# An antibody Fv against an actinomycete 8-oxo-dGTP diphosphatase

An arginine in a surface loop, just after two glycines, was the most distinctive residue of this site on 8-oxo-dGTP diphosphatase from Actinomycetes. Around it lay an isoleucine, a histidine and several acidic side chains.

Target sequence: MPNQIIVAGAIIADCTLLVAQRDRPPELAGRWELPGGKVRAGETEPEALARELAEELGVEVAVGERLGGDIDLDSTATLRAYRVELIGGRPHPREHRALRWVTAAELHAVDWVPADRGWLAALADAL

Starting Fv: VH: QVQLVQSGAEVKKPGASVKVSCKAFGYTFTSYYIHWVRQAPGQGLEWVGWIDPRINATNYAQKFQGRVTMTRDTSISTAYMELSRLRSDDTAVYYCARYIPSLSMLAIWGQGTMVTVSS VL: DIQMTQSPSSVSASVGDRVTIACRASESIIDDLNWYQQRPGKAPQLLIYAASTLQSGVPSRFSGSGSGTDFTLTINSLQPEDFATYYCQQSRKSPGTFGGGTKLEIK

The predicted pose of the binder on its target:
């Protein structure tokens, strides 16, 4: 059974990180994540991330280097984060409940989707 | 206190090259893209390109592709724009400006560098 | 590239007048439109971003409006220091293109 790759964007601007509040499913609603989504057949990981961020936030981005390690969600999915730069447009919550820019000092106080906590050290280093 | 300070005016002959510098003060140089914008006498603003000083990535307007090179020296917080094979219609004031990605705008501009190309 | 069309190219007005400058994009830019002021011999300075948000330190007599393709800069109660050229710029897609400018002349 092929492992699904899910990509996430660490969008960094002005020494802050963009976090996005989930609206669904019920068990995750209200928690915060790095925005992103599933890689489709025929896409590279950077291509998928750029597409997902355009759909979810309405922005043009440059996808940079990997950030932090892989996070395995059981035997069916692997999460990968990338550093992302905004190169056009301003973020809008098209699919999320809310967006928030957070500082390094605020990172640990964010009510993260549990899996994303695995990136906190790398996120703090990048800010 | 945040500012961009550019090198002085240049007079060049057709066929020469010019390299304009843009030194950043008062902020973390590698955290923001630098855009270059030019303005011919009596004319409007024309985008030339941008550089990401963190990783030295660039993007140039198509009309300058092959003639412009943007570089930087992070040890002195300075960006550079070099334009080669100069023509008389390259006569312009060249500006650097800091791009604010969260707001998608150019907030801080250098004072401009006049480049005059004449035979 | 997204083309930005400004009108008028110049306007002459008196102190105290209300002046309106228009900017049209060749495709929707939602609200990713910036306005810059350029006084003679000076670099451009940001006035308004996100179509209607005033940059810090900009007097409240300036306002911006519009969304999609049609945008307006308004100066209420024109002052002598407002003599300048005004540029719109879209910042939704690279390259961030500028309008042709509007020169405001004070009588």
């Amino acid at each position: 059974m092929p492992n699904q790759i899910i990509v996430a964007g660490a969008i960094i601007a002005d020494c802050t990180l963009l976090v996005a509040q989930r609206d669904r499913p019920p068990e995750l609603a209200g928690r915060w994540e790095l925005p992103g989504g599933k890689v489709r057949a025929g896409e590279t990981e950077p291509e998928a991330l750029a597409r997902e961020l355009a759909e979810e936030l309405g922005v043009e981005v440059a996808v940079g280097e990997r950030l932090g390690g892989d996070i395995d969600l059981d035997s069916t999915a692997t999460l990968r984060a990338y550093r992302v730069e905004l190169i056009g447009g301003r973020p809008h919550p098209r699919e999320h409940r809310a967006l928030r820019w957070v500082t390094a000092a605020e990172l640990h106080a964010v009510d993260w989707v549990p899996a994303d906590r695995g990136w906190l050290a790398a996120l703090a280093d990048a800010l | 206190q945040v500012q961009l300070v550019q090198s002085g005016a240049e007079v060049k002959k057709p066929g020469a090259s010019v390299k304009v510098s843009c030194k950043a003060f008062g902020y973390t140089f590698t955290s923001y893209y630098i855009h270059w914008v030019r303005q011919a006498p009596g004319q409007g603003l024309e985008w030339v390109g941008w550089i990401d000083p963190r990783i030295n990535a660039t993007n140039y307007a198509q009309k300058f592709q092959g003639r412009v090179t943007m570089t930087r020296d992070t040890s002195i917080s300075t960006a550079y724009m070099e334009l080669s094979r100069l023509r008389s219609d390259d006569t312009a004031v060249y500006y650097c400006a800091r791009y604010i990605p969260s707001l998608s705008m150019l907030a801080i501009w250098g004072q401009g560098t006049m480049v005059t190309v004449s035979s | 590239d997204i083309q930005m069309t400004q009108s008028p190219s110049s306007v002459s007005a008196s102190v105290g007048d209300r002046v309106t400058i228009a900017c049209r994009a060749s495709e929707s830019i939602i609200d990713d439109l910036n306005w810059y002021q350029q006084r003679p011999g000076k670099a451009p300075q940001l006035l308004i971003y996100a179509a209607s948000t005033l940059q810090s330190g900009v007097p409240s007599r300036f306002s911006g409006s519009g969304s999609g393709t049609d945008f307006t800069l308004t100066i209420n109660s024109l002052q002598p220091e407002d003599f300048a050229t005004y540029y719109c710029q879209q910042s939704r897609k690279s390259p961030g293109t500028f309008g042709g400018g509007t020169k405001l002349e004070i009588k």

All structures and binding outcomes described here were computed predictions, not experimental measurements. Numbering runs sequentially along each chain. Each variant was built on the best design so far, called the template.

## Heavy-chain aspartate 52 to arginine

Arginine at this position was disfavored by the calculation, and the template stayed. The CDR-H2 aspartate had sat near the like charge of target Glu85, with which arginine formed a salt bridge. New hydrogen bonds appeared elsewhere, but heavy-chain Tyr33 and Tyr99 lost their packing against target Glu85 and Ile87, respectively. Accommodating the long side chain may have cost more than the charge pair returned.

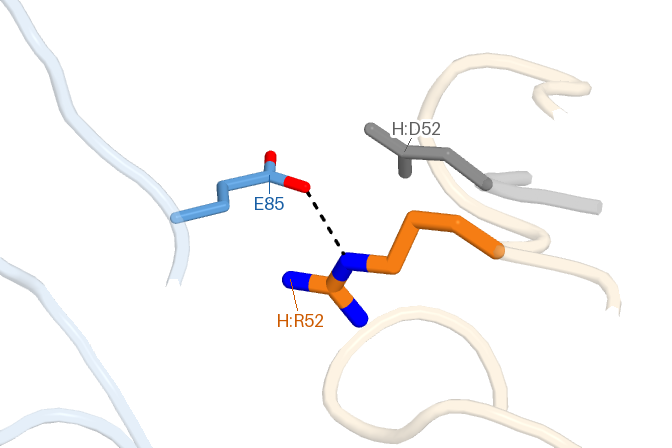
Heavy-chain aspartate 52 to arginine beside target Glu85, with the old side chain gray, the new one orange and the target blue. The close-ups each come from a single predicted structure, whose polar contacts are dashed; the description keeps to bonds found in a majority of the models.

## Heavy-chain isoleucine 100 to asparagine; light-chain aspartate 31 to asparagine and aspartate 32 to tyrosine

These three swaps were predicted to destabilize the complex greatly and were dropped. No reliable pose emerged. Both light-chain aspartates had formed salt bridges with target Arg90, so removing both charges was a plausible cause, though no swap could be blamed individually.

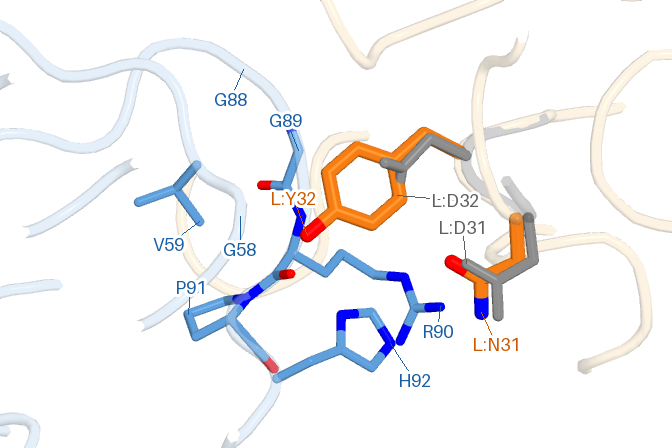
Light-chain aspartate 31 to asparagine and aspartate 32 to tyrosine, laid onto the template's pose near target Gly89, Arg90 and His92.

## Heavy-chain aspartate 52 to asparagine

Asparagine here left the prediction about the same and was not adopted. The neutral amide removed the like-charge pairing with target Glu85 but only grazed that residue. Relieving the repulsion was apparently worth little in this template.

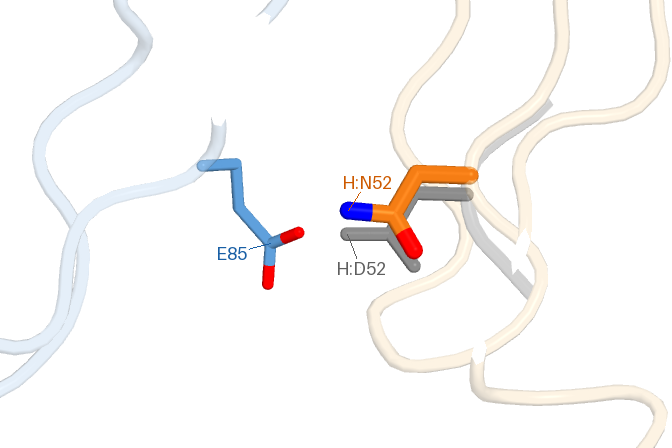
Heavy-chain aspartate 52 to asparagine beside target Glu85.

## Heavy-chain tyrosine 99 to phenylalanine

The swap to phenylalanine was expected neither to help nor to hurt, so tyrosine remained. The CDR-H3 ring still rested against target Ile87, while the hydrogen bond to that residue's backbone disappeared with the hydroxyl. That bond probably contributed little.

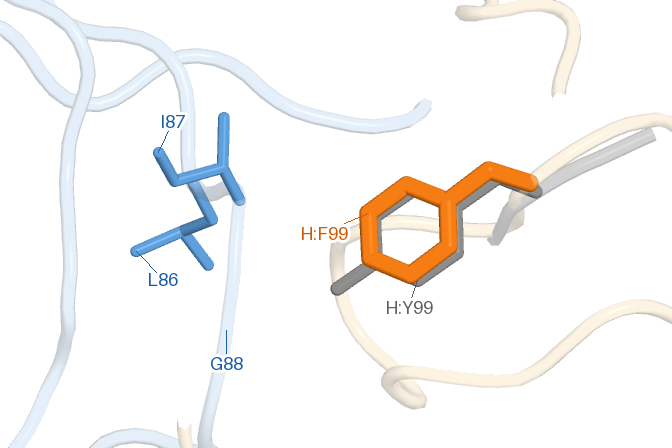
Heavy-chain tyrosine 99 to phenylalanine near target Leu86, Ile87 and Gly88.

## Heavy-chain serine 104 to glycine; light-chain aspartate 31 to proline and serine 94 to phenylalanine

The calculation strongly disfavored this variant, which could not be placed with confidence and was discarded. In the template, heavy-chain Ser104 had hydrogen-bonded to the backbone of target Gly89, light-chain Asp31 had paired with target Arg90, and the light-chain Ser94 backbone had bonded to target Glu60. Glycine and proline also alter backbone freedom, so loop shape may have suffered along with these contacts.

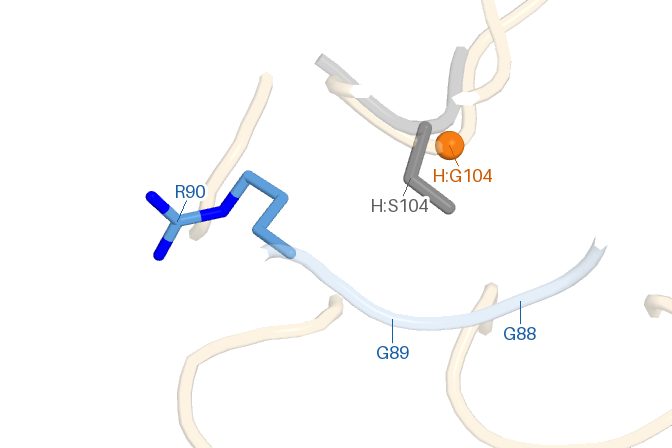
Heavy-chain serine 104 to glycine, laid onto the template's pose near target Gly88, Gly89 and Arg90.

## Heavy-chain proline 101 to alanine

Alanine in place of this proline was predicted to stabilize the complex, and the variant became the template. Proline had leaned on target Ala13 but had no backbone NH to donate. Afterward, the backbones of heavy-chain Ala101 and Ser102 both hydrogen-bonded to target Asp14, while heavy-chain Tyr32 lost its bond to that residue. The swap probably let CDR-H3 cradle the carboxylate with main-chain amides.

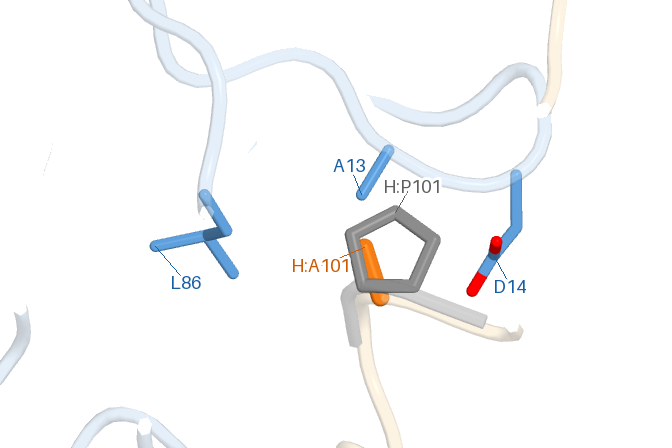
Heavy-chain proline 101 to alanine near target Ala13, Asp14 and Leu86.

## Heavy-chain tyrosine 32 to histidine and serine 102 to tyrosine

This pair was expected to hurt badly and was set aside, with no dependable pose found. Heavy-chain Tyr32 had lain against target Asp14, while heavy-chain Ser102 had bonded to it through both backbone and hydroxyl and touched target Trp101. A bulky ring may not have fitted the serine's space, although the histidine could also have contributed.

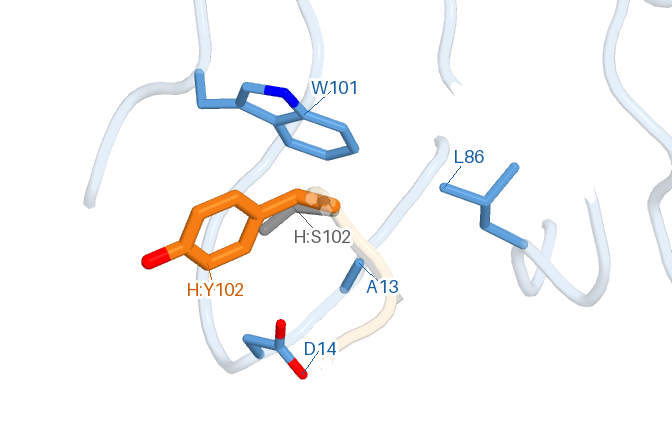
Heavy-chain serine 102 to tyrosine near target Asp14 and Trp101.

## Heavy-chain aspartate 52 to tyrosine and tyrosine 99 to asparagine; light-chain aspartate 32 to threonine

Together these swaps were heavily disfavored by the calculation, leaving the template unchanged. Light-chain Asp32 had touched target Gly89 and held target Arg90 by a salt bridge and a bond to its backbone. Heavy-chain Asp52 had faced a like charge, and heavy-chain Tyr99 by then made only glancing contacts. The light-chain position seemed to have the most to lose, but the variant's uncertain pose left the cause open.

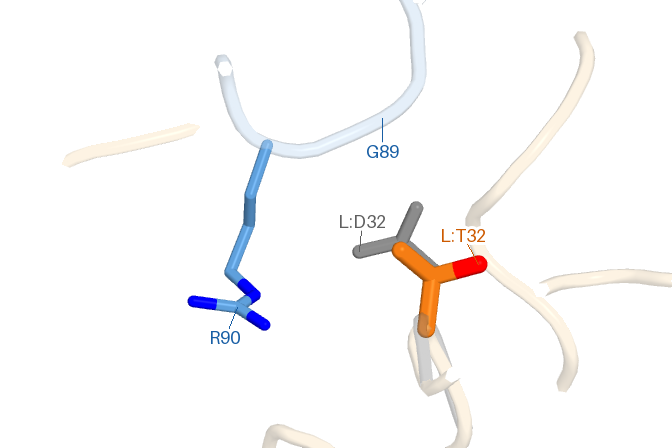
Light-chain aspartate 32 to threonine, laid onto the template's pose near target Gly89 and Arg90.

## Light-chain isoleucine 30 to threonine

Threonine made no appreciable difference to the calculation and was not kept. Isoleucine had only brushed target His92 and Arg94, and its replacement made no lasting contact, so little appeared to be at stake.

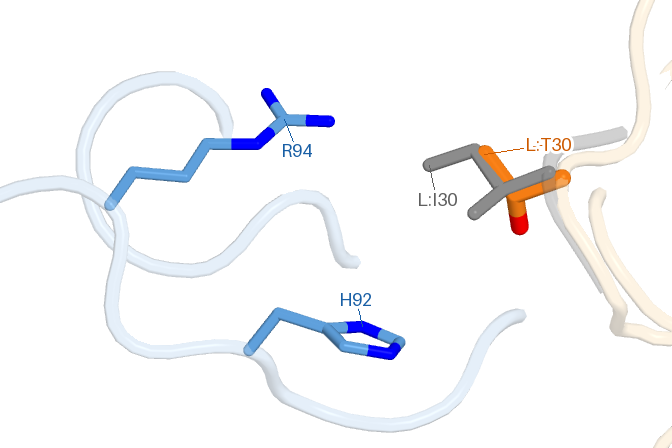
Light-chain isoleucine 30 to threonine near target His92 and Arg94.

## Heavy-chain tyrosine 33 to methionine, alanine 101 to asparagine and serine 104 to tyrosine

This combination was predicted to destabilize the complex severely and was rejected. It yielded no trustworthy pose. The three original residues had contacted target Ile87, Asp14 and Gly89, respectively. Crowding by tyrosine against the target's glycine backbone was one possible cause among several.

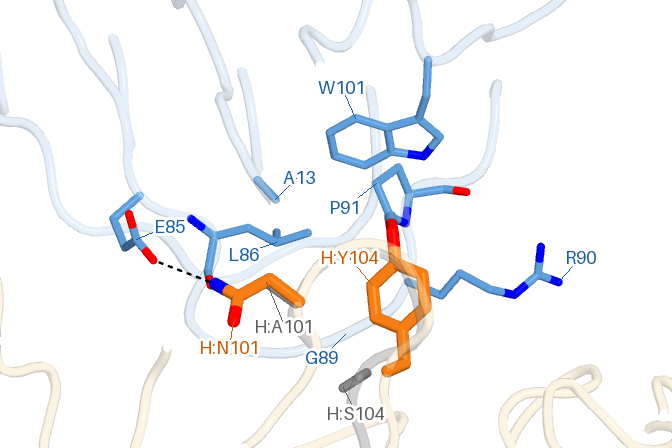
Heavy-chain serine 104 to tyrosine and alanine 101 to asparagine near target Ala13, Leu86, Gly89 and Arg90.

## Light-chain aspartate 32 to asparagine

Asparagine at this CDR-L1 position was expected to help and was carried forward. It gave up the salt bridge to target Arg90 but kept the hydrogen bond to that residue's backbone and the packing against target Gly89. Light-chain Ile30 also settled against target His92. With light-chain Asp31 available to balance the arginine, a neutral amide may have been cheaper to bury than a second carboxylate.

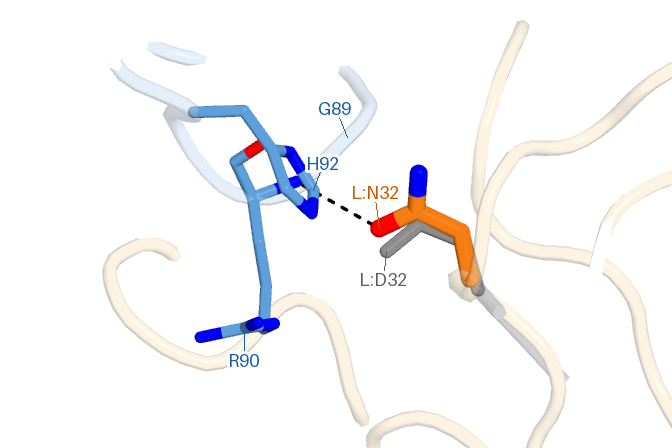
Light-chain aspartate 32 to asparagine near target Gly89, Arg90 and His92.

## Heavy-chain aspartate 52 to asparagine and isoleucine 100 to alanine

The calculation favored this pair, and both swaps entered the template. Heavy-chain Asn52 now hydrogen-bonded to target Glu85, replacing a repulsion, while alanine skimmed target Asp14 just as isoleucine had. Because the asparagine alone had made no difference earlier, the gain could have come from the alanine, the combination or the altered template.

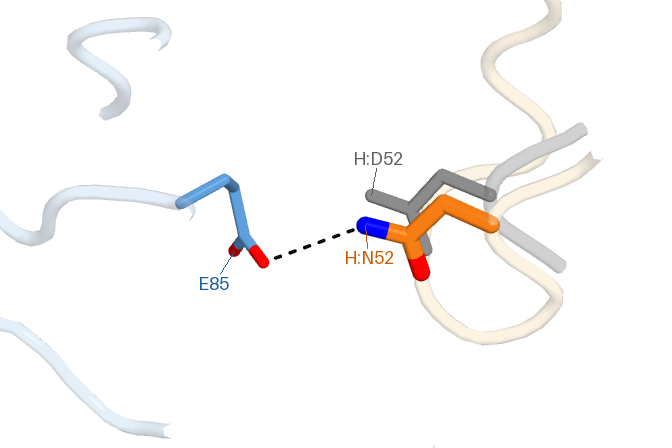
Heavy-chain aspartate 52 to asparagine next to target Glu85.

## Light-chain aspartate 31 to asparagine

Neutralizing this aspartate was expected to hurt, so the template retained it. The carboxylate had formed a salt bridge with target Arg90 and a hydrogen bond with target His92, whereas the amide scarcely reached the arginine. Light-chain Ile30 and Ala50 also lost their packing. Unlike the same swap next door, this one removed the binder's remaining salt bridge to Arg90, which probably explained the contrast.

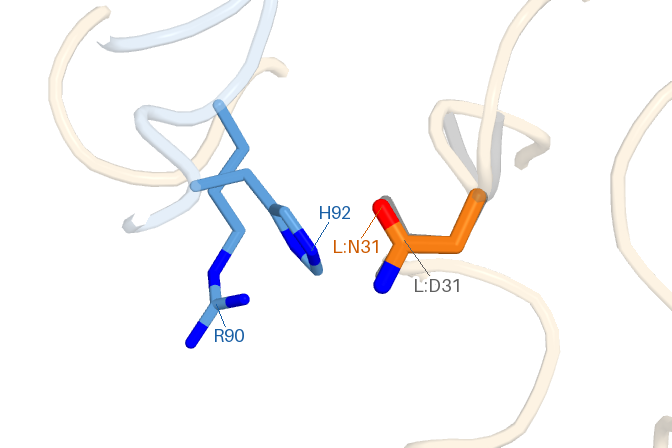
Light-chain aspartate 31 to asparagine near target Arg90 and His92.

## Heavy-chain arginine 54 to lysine

Lysine here was predicted to destabilize the complex and was not adopted. Arginine had bridged target Glu65 and Glu85 and lain against target Arg83 despite their like charges. Lysine held no steady contact, suggesting that the broad, flat guanidinium group mattered beyond its charge.

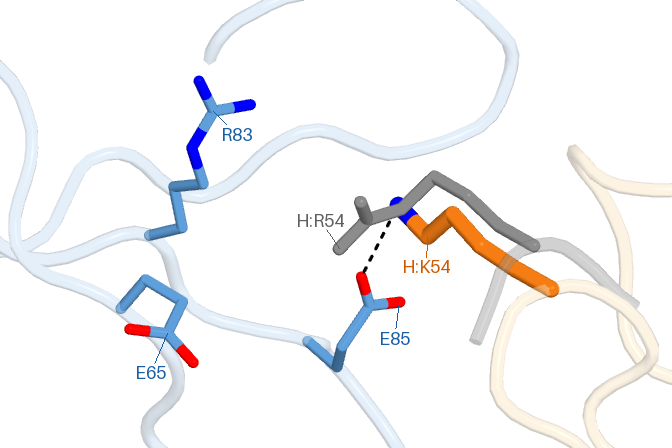
Heavy-chain arginine 54 to lysine near target Glu65, Arg83 and Glu85.

## Heavy-chain tyrosine 33 to glutamate, arginine 54 to serine and leucine 103 to tryptophan

These swaps were strongly disfavored by the calculation and went no further. Serine lost both of the arginine's salt bridges, and glutamate only grazed target Leu86. Tryptophan gained packing against target Arg90, but heavy-chain Ser104 lost its own there, as did heavy-chain Ala101 against target Leu86. The missing bridges likely contributed, in keeping with the lysine variant.

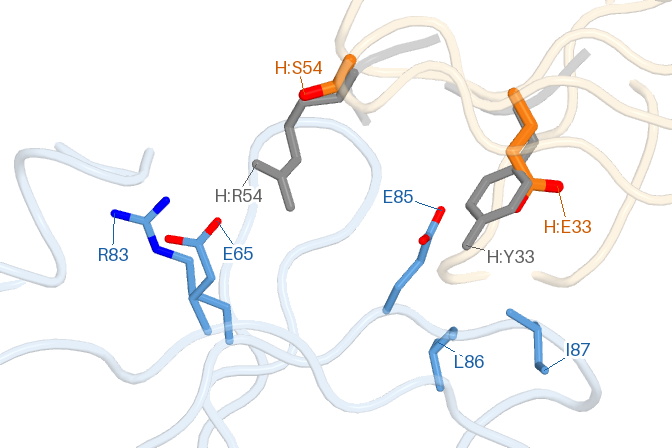
Heavy-chain arginine 54 to serine and tyrosine 33 to glutamate near target Glu65, Arg83, Glu85 and Ile87.

## Heavy-chain asparagine 56 to glycine, leucine 103 to glutamate and serine 104 to alanine

This variant was predicted to stabilize the complex, and all three swaps were kept. Heavy-chain position 56 made no steady contact before or after, and position 103 stayed at the fringe of target Asp14 and Arg90. Alanine preserved the serine's packing against target Gly89 but not Arg90, and heavy-chain Ala101 lost its packing against target Leu86. These contacts did not explain the gain.

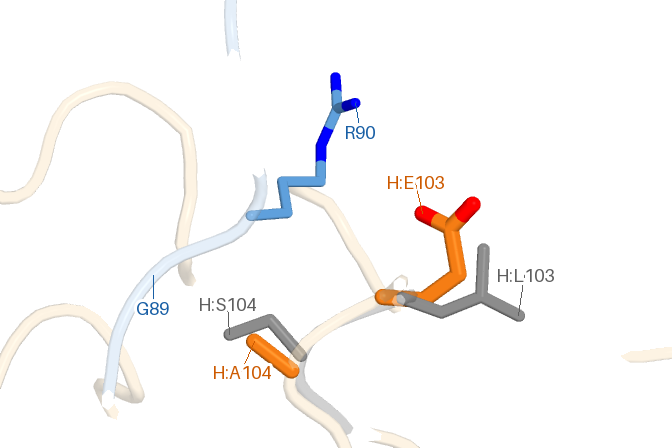
Heavy-chain serine 104 to alanine and leucine 103 to glutamate near target Gly89 and Arg90.

## The resulting design and the target's preferences

That last variant was the best overall, strongly favored by the calculation over the start, with a confidently modelled interface. It carried heavy-chain Asn52, Gly56, Ala100, Ala101, Glu103 and Ala104, and light-chain Asn32.

Final Fv: VH: QVQLVQSGAEVKKPGASVKVSCKAFGYTFTSYYIHWVRQAPGQGLEWVGWINPRIGATNYAQKFQGRVTMTRDTSISTAYMELSRLRSDDTAVYYCARYAASEAMLAIWGQGTMVTVSS VL: DIQMTQSPSSVSASVGDRVTIACRASESIIDNLNWYQQRPGKAPQLLIYAASTLQSGVPSRFSGSGSGTDFTLTINSLQPEDFATYYCQQSRKSPGTFGGGTKLEIK

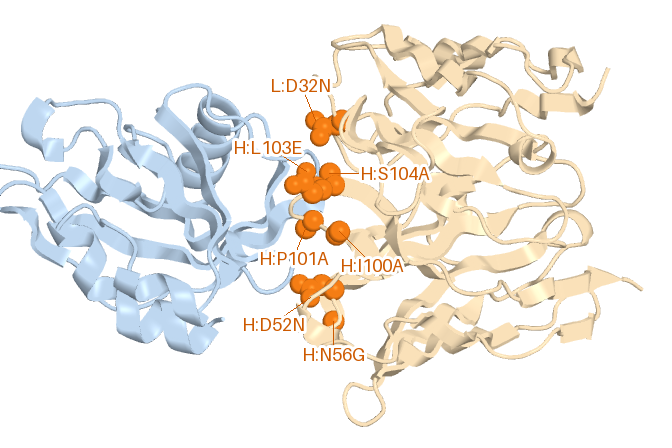
The whole final complex, with the target pale blue, the binder pale orange and side chains that differ from the start as orange spheres.

The predictions favored three polar anchors. Target Arg90 was best met by a carboxylate at light-chain position 31 and a neutral amide at 32. Target Glu65 and Glu85 suited arginine at heavy-chain position 54, with asparagine acceptable at 52. Target Asp14 suited a free backbone NH at heavy-chain position 101, beside a small hydroxyl side chain at 102. Around these anchors, heavy-chain Tyr33 and Trp50 covered target Ile87, heavy-chain Ala104 fitted against target Gly89, and the CDR-L3 backbone bonded to target Gly89 and Glu60.

The predictions argued against neutralizing both light-chain aspartates, and against heavy-chain lysine at 54, arginine at 52 or proline at 101. Bulky rings at heavy-chain positions 102 to 104 also looked risky, although they were tried only alongside other swaps.